User: The target is a cupin domain-containing protein from Halobacteriales: MHTVSLAEQDSRMGPASTVYALTDALGASELALNYYELEPGESTSYGYHAHEDQEEIFYVESGELTFRTPDGEVTVGEHELVRFGPGEFQRSENTGDDTAVVLAMGAPQDPGGTVLRRECEACGGETRHGVELADDADEILARCEECSDITGRYE

The starting design is a 69-residue minibinder: GLDLGSLDFRNPRNDDVIEAFLERVRSDPELARELRRFMEERGLDLFDVLQNPQVQDRFEREWAEYVAQ

Modelled complex:
């Protein structure tokens, strides 16, 4: 049996102002558990993506979180939950005016690879993308899996 | 093993952390090559390494093993 206090956690690198990784602190072996505090405009992810093996559940403790999905946007408010199965594309955003407090659960713990969907101008539409380190290691690239064009850079 | 330095994913400065990562690997081409090899060998996805806390913890643990060889 393990317990953890949020007050003793250090925030991790990620797309949100606060990201606490609770999985190892709890000694969890079968699922992942993360805590987020999202300021307006922030997200739980850097992009519109799908995890190939992992299901995810998001619980909104306070505030609201809007998910882009292939079927449109879904807003999840206080004390509501949403589930995404393996291969389901989504990207969250705090579209509200207050901090969103969100608990995220995933199983299995490892997402098993992640695919992005991004606009590819050369292909004329949204295509699957991966993220990689450039050959000279001076930037991070988003590469279209259909035509190999670079459609995004972070340096 | 190789002593390629410690990558610290526990600093919550989003853009600053990503920029620090890029600066570190840009300044050391051998580190960049070893990181690429390591990630391929362990099946680690860079997108997840940059944003997923469980993948970050796995990366940190397995990287320590890798550089100790």
């Amino acid at each position: 049996m393990h317990t953890v206090s949020l007050a003793e956690q250090d925030s991790r690198m990620g797309p949100a102002s606060t990201v606490y990784a609770l999985t190892d602190a709890l000694g969890a072996s079968e699922l992942a558990l993360n805590y987020y505090e999202l300021e307006p405009g922030e997200s739980t992810s850097y992009g519109y993506h799908a995890h190939e093996d992992q299901e995810e559940i998001f619980y909104v403790e306070s505030g609201e979180l809007t998910f882009r999905t292939p079927d449109g946007e879904v807003t999840v408010g206080e004390h509501e939950l949403v589930r995404f199965g393996p291969g389901e594309f989504q990207r969250s955003e705090n579209t509200g005016d207050d901090t969103a407090v969100v608990l995220a659960m995933g199983a299995p713990q490892d997402p098993g690879g992640t695919v992005l969907r991004r606009e590819c101008e050369a292909c004329g539409g949204e295509t699957r993308h991966g993220v990689e380190l450039a050959d000279d290691a001076d930037e991070i690239l988003a590469r279209c899996e259909e035509c190999s064009d670079i459609t995004g850079r972070y340096e | 093993g190789l002593d390629l330095g410690s990558l610290d994913f526990r600093n919550p400065r989003n853009d600053d952390v990503i920029e620090a990562f890029l600066e570190r690997v840009r300044s050391d081409p051998e580190l960049a090559r070893e990181l690429r090899r390591f990630m391929e060998e362990r099946g680690l996805d860079l997108f997840d390494v940059l944003q997923n806390p469980q993948v970050q913890d796995r990366f940190e643990r397995e990287w320590a093993e890798y550089v100790a060889q």

Where does it sit on the target?

Expert: All structures and binding effects here are computed, and none is measured. The binder's opening loop runs beside target S11 to G14, while helices 1 and 2 meet the stretch from target A134 to I140. Helix 3 lies against a largely hydrophobic surface that includes target Y46, L116 and V131. Helix 4 makes polar contacts with target R12, T23, N34 and D110.

User: What does F9→K/R36→F do? Binder F9 touches target M13 and pairs with its backbone, and binder R36 hydrogen-bonds to the backbone of target A134 and D135.

Expert: This variant is a poorer predicted binder than the start. K9 lets go of the target, and F36 rests against target L133 without those hydrogen bonds. Either loss could be responsible.

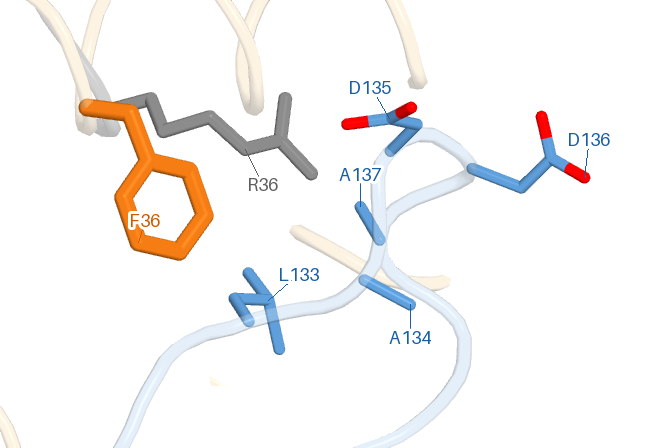
R36→F near target L133, A134 and D135, with the old side chain gray, the new one orange and target residues blue. Only one of the repeated predictions is pictured each time, with dashes for its possible hydrogen bonds; the discussion ignores those that don't recur across predictions.

User: And R10→K/N11→K? In the loop, R10 lies against the like-charged target R12, and N11 grazes target S11 to M13.

Expert: The prediction is about level, so the start stays. K10 forms a salt bridge with target D10, and K11 pairs backbones with target S11. Hydrogen bonds lost to target G14 and T23 may offset these gains.

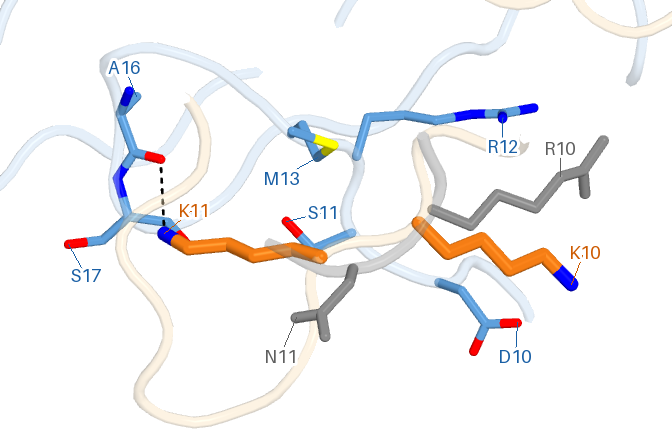
R10→K/N11→K beside target D10, S11 and R12.

User: What about L22→R/R36→Q? L22, in helix 1, contacts target E139, I140, Y154 and E155, while R36 holds the target backbone.

Expert: It comes out behind in the prediction. R22 hydrogen-bonds to the backbone of target D138 but loses leucine's packing. Q36 makes no lasting contact, perhaps because it is too short.

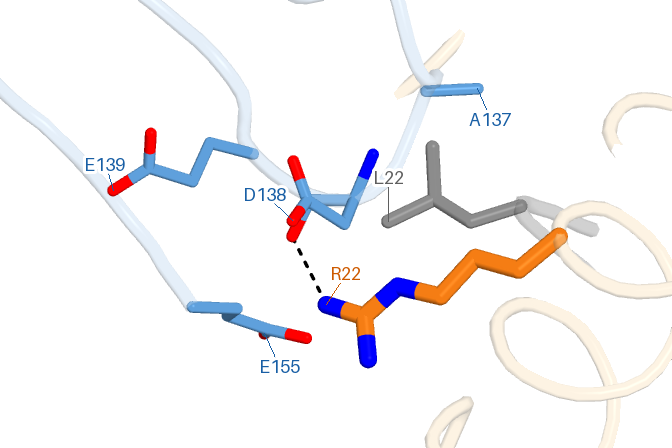
L22→R near target D138, E139 and E155, with the old binder overlaid on the new pose.

User: How does V17→S/L44→Y fare? V17, in helix 1, touches target M13, and loop residue L44 has no stable partner on the target.

Expert: The calculation favors it, making it the best design so far, and both mutations carry forward. S17 still touches target M13, Y44 stays out of the interface, and binder N11 now pairs backbones with target S11. The contacts don't reveal which mutation helps.

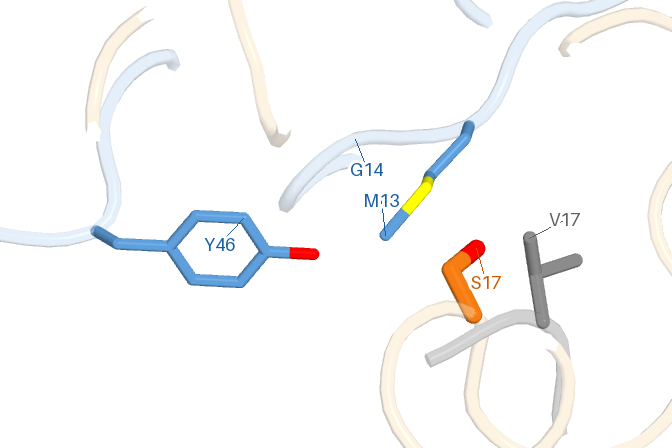
V17→S beside target M13, G14 and Y46.

User: What of F47→W/E60→D? F47, in helix 3, sits among target Y46, G47, H49, T114, L116 and V131. E60, in helix 4, forms a salt bridge with target R12.

Expert: The variant is inferior by the score to the best design so far. D60 keeps the bridge, while W47 loses target H49. The larger ring may fit less well, though the shorter acid could also matter.

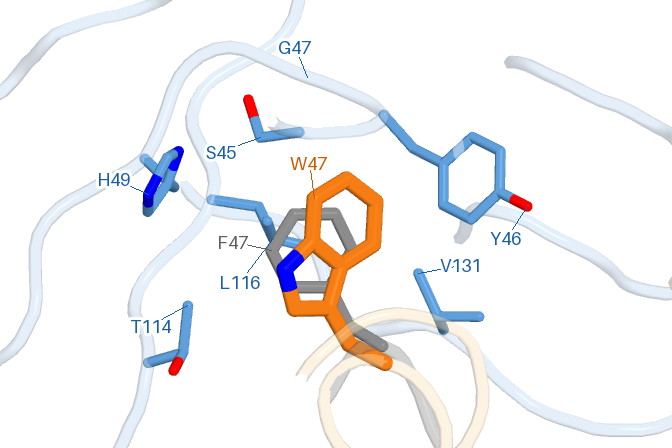
F47→W among target Y46, H49, L116 and V131.

User: And D45→G/L50→S? Loop residue D45 only brushes target T114, while L50, in helix 3, lies against target M13 and I140.

Expert: It is a far poorer predicted binder. S50 touches target Y46 instead, and G45 has no lasting contact. Lost hydrophobic packing is a likely cause, and glycine may also loosen the approach to helix 3.

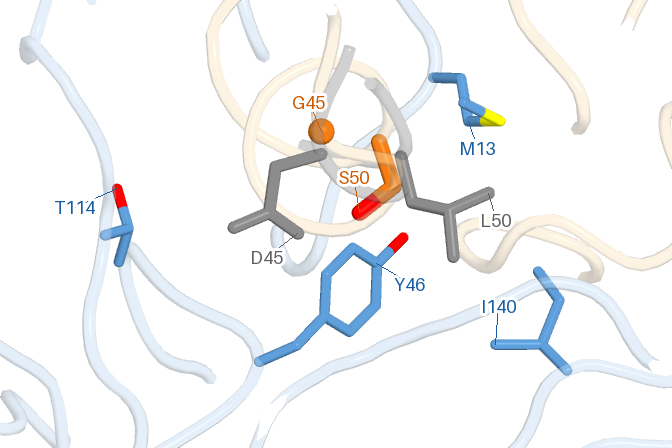
D45→G/L50→S with target M13, Y46, T114 and I140.

User: What happens with F47→V/P53→S? F47 occupies that pocket by target Y46, and P53, in helix 4, meets target A21 and N34.

Expert: The calculation disfavors the pair. V47 no longer reaches target Y46, G47 or H49, and S53 loses target N34. Both smaller side chains probably leave space unfilled.

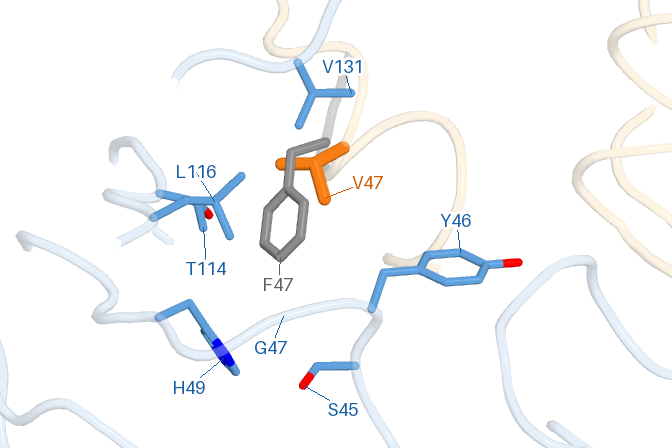
F47→V among target Y46, G47, H49 and V131.

User: How about P12→W/L22→W? Loop residue P12 skims target S11, and L22 contacts target D138 to I140 and E155.

Expert: This is computed to be unfavorable. W12 meets target M13 and W22 moves to target L133, while the loop's backbone bonds to target S11 and M13 disappear. The bulky rings seem to displace existing contacts.

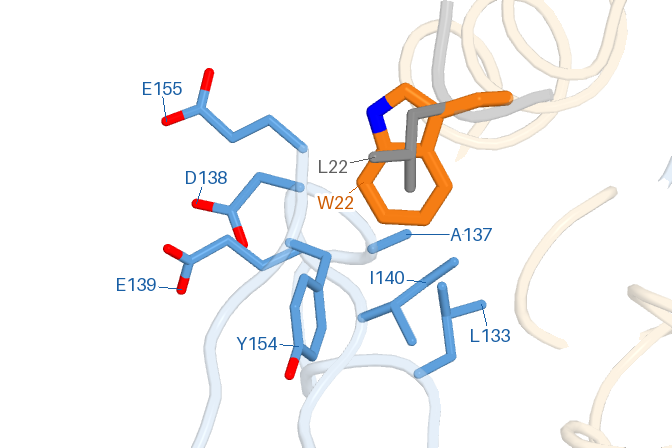
L22→W near target L133, D138, I140 and E155.

User: And D16→F/V25→W? Loop residue D16 has no regular target contact, and V25, in helix 1, grazes target L133 and A137.

Expert: The score is essentially unchanged, and neither mutation is kept. F16 lies along target S11 to M13, while W25 only brushes target A137. The loop's backbone pairing is lost, possibly cancelling the new packing.

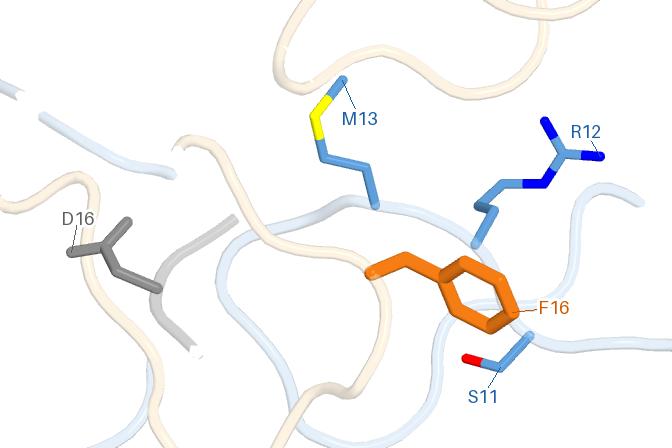
D16→F beside target S11, R12 and M13, with the old binder overlaid on the new pose.

User: What does N11→A/E19→R do? N11 pairs backbones with target S11, and E19, in helix 1, just reaches target E155.

Expert: It roughly ties in the prediction and is not adopted. R19 rests against target E155. A11 keeps the pairing, as a backbone bond needs no particular side chain.

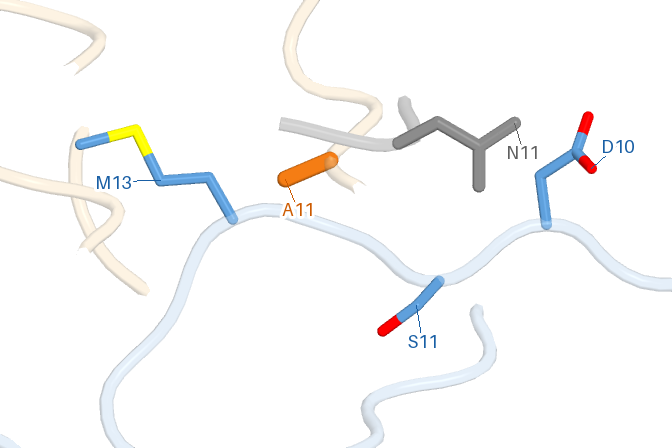
N11→A near target D10, S11 and M13.

User: What about P53→Y/D57→Q in helix 4? P53 touches target A21 and N34, while D57 bridges to target R12 near the like-charged target D24.

Expert: The variant comes out behind in the prediction. Y53 adds contacts with target R12, V19 and Y36, but Q57 gives up the salt bridge, and binder Q56 loses its bond to target M13. The extra packing apparently fails to compensate.

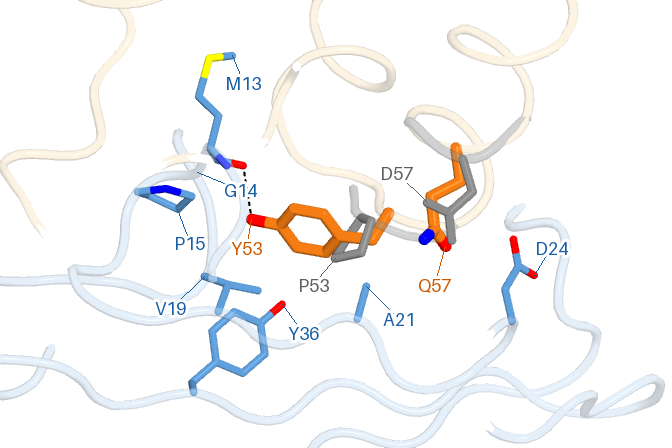
P53→Y/D57→Q with target V19, A21, D24 and Y36.

User: And N11→T/L22→I? N11 has its backbone bond to target S11, and L22 lies by target D138 to I140 and E155.

Expert: By the score, it is inferior. I22 keeps the same neighbours, whereas T11 loses the bond. Branching near the backbone may disturb either the loop or the helix.

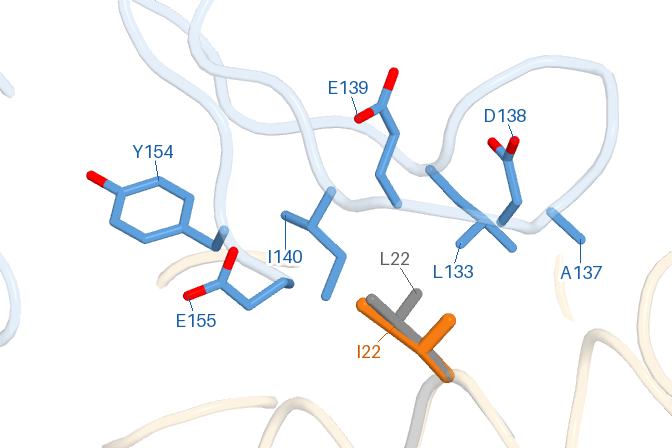
L22→I beside target D138, E139, I140 and E155.

User: How does L50→Q/D57→R fare? L50 touches target M13 and I140, and D57 pairs with target R12.

Expert: It is disfavored by the calculation. Q50 trades target I140 for Y46, and R57 bridges to target D24 but sits near the positive target R12. Both repulsion and a polar group in a hydrophobic spot could contribute.

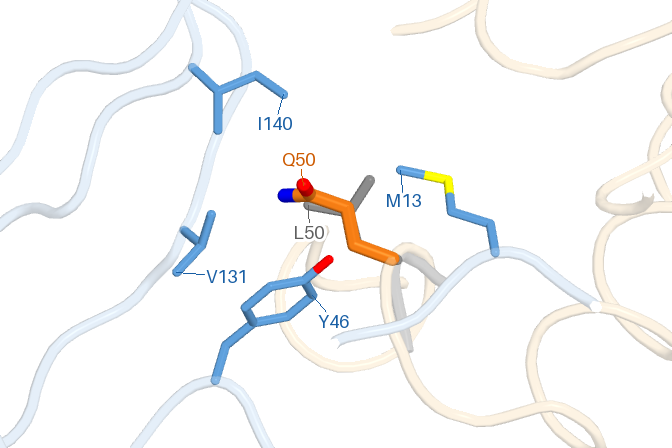
L50→Q among target M13, Y46 and I140.

User: What of D16→F/L50→A? D16 makes no lasting contact, and L50 spans target M13 and I140.

Expert: This is a poorer predicted binder. F16 reaches target M13, but A50 touches only target Y46. Since D16→F appears in an earlier neutral variant, the shortened leucine is the likelier cause, though it is not isolated.

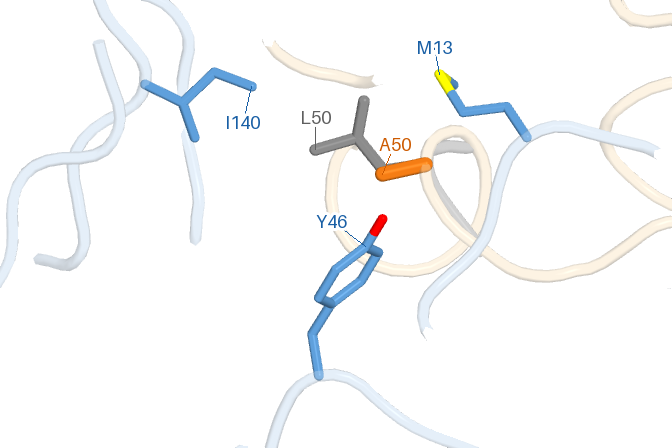
L50→A with target M13, Y46 and I140.

User: And L46→I/R61→I? L46, in helix 3, lies along target V131 to L133, and R61, in helix 4, bridges to target D24.

Expert: The pair is computed to be unfavorable. I46 loses target L133, and I61 cannot form the salt bridge, so shape, charge or both may explain it.

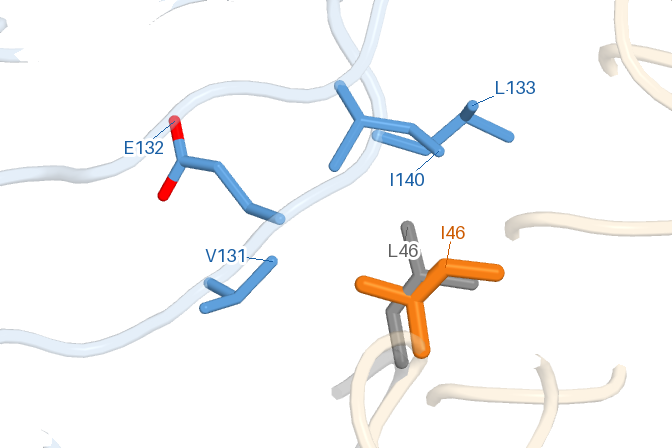
L46→I beside target V131, E132 and L133.

User: What happens with L4→P/E19→R? L4, in the opening loop, has no stable target contact, and E19 grazes target E155.

Expert: It comes out ahead in the prediction and becomes the best design so far, with both mutations kept. P4 stays off the target and R19 only brushes target E155, so direct contacts don't explain the gain. Proline may stiffen the loop, or arginine may suit the acidic surroundings.

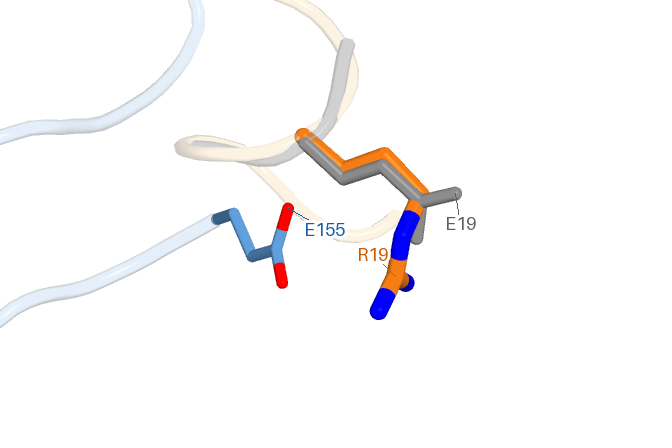
E19→R near target E155.

User: How about S17→A/L35→F? Binder S17 now touches target M13 and hydrogen-bonds to the backbone of target G14. L35, in helix 2, skims target L133.

Expert: The calculation strongly disfavors it. F35 settles against target L133, but A17 loses contact with the target. The missing hydroxyl may release the neighbouring loop, or the new ring may crowd the binder's helices.

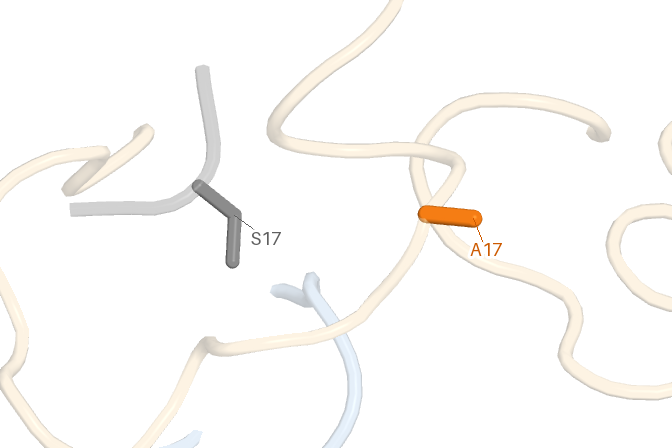
S17→A, with the old binder overlaid on the new pose and no target residue near enough to draw.

User: And R10→Y/R58→Y? R10 now forms a salt bridge with target D10, as R58, in helix 4, does with target D110.

Expert: That variant is inferior by the score. The tyrosines touch the same aspartates, and Y58 hydrogen-bonds to target Q109, but neutral rings probably cannot replace the charge pairing.

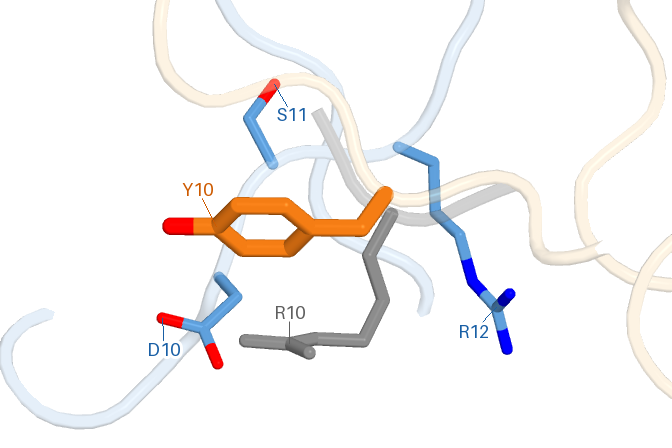
R10→Y beside target D10, S11 and R12.

User: What does R10→Q/L46→V do? R10 pairs with target D10, and L46 contacts target V131 to L133.

Expert: It falls far behind in the prediction. V46 keeps its neighbours, but Q10 loses the bridge, the binder shifts, and the loop's backbone bonds to target S11 and M13 vanish. Lost charge or a looser fit at position 46 could drive that shift.

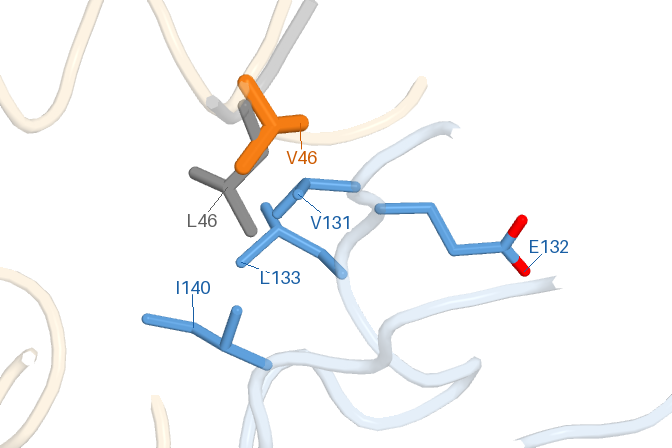
L46→V near target V131, E132, L133 and I140.

User: Which design is best overall?

Expert: The one carrying L4→P/V17→S/E19→R/L44→Y is a far better predicted binder than the start, with a confidently modelled interface: GLDPGSLDFRNPRNDDSIRAFLERVRSDPELARELRRFMEERGYDLFDVLQNPQVQDRFEREWAEYVAQ

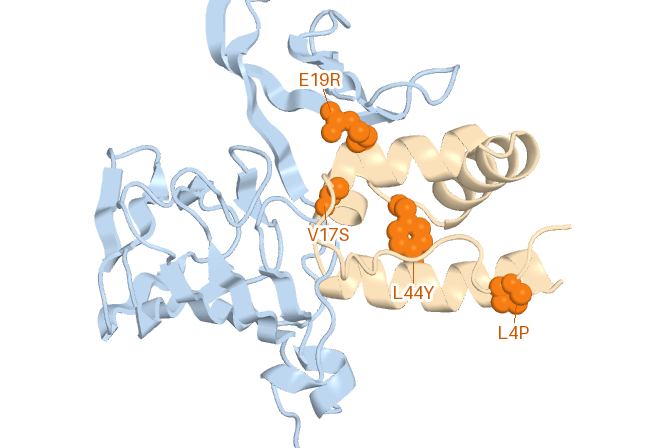
The final complex, with the target pale blue, the binder pale orange and the side chains that differ from the start as orange spheres.

User: What does this target want from a binder?

Expert: The mutations come in pairs, so individual roles are inferred. The predictions favor a closely fitted hydrophobic centre: phenylalanine at binder position 47 by target Y46 and H49, leucine at 46 along target V131 to L133, and leucines at 22 and 50 against target I140.

Around it, they favor hydrogen bonds to the target backbone, from the binder's backbone at 9 and 11, a small hydroxyl at 17 and a long arginine at 36. They also favor matched charges, with binder R10, R58 and R61 facing target D10, D110 and D24, and binder D57 and E60 facing target R12.

They disfavor variants that resize the central hydrophobic residues, make them polar, or trade salt bridges and backbone bonds for aromatic bulk, even when that bulk touches more of the target.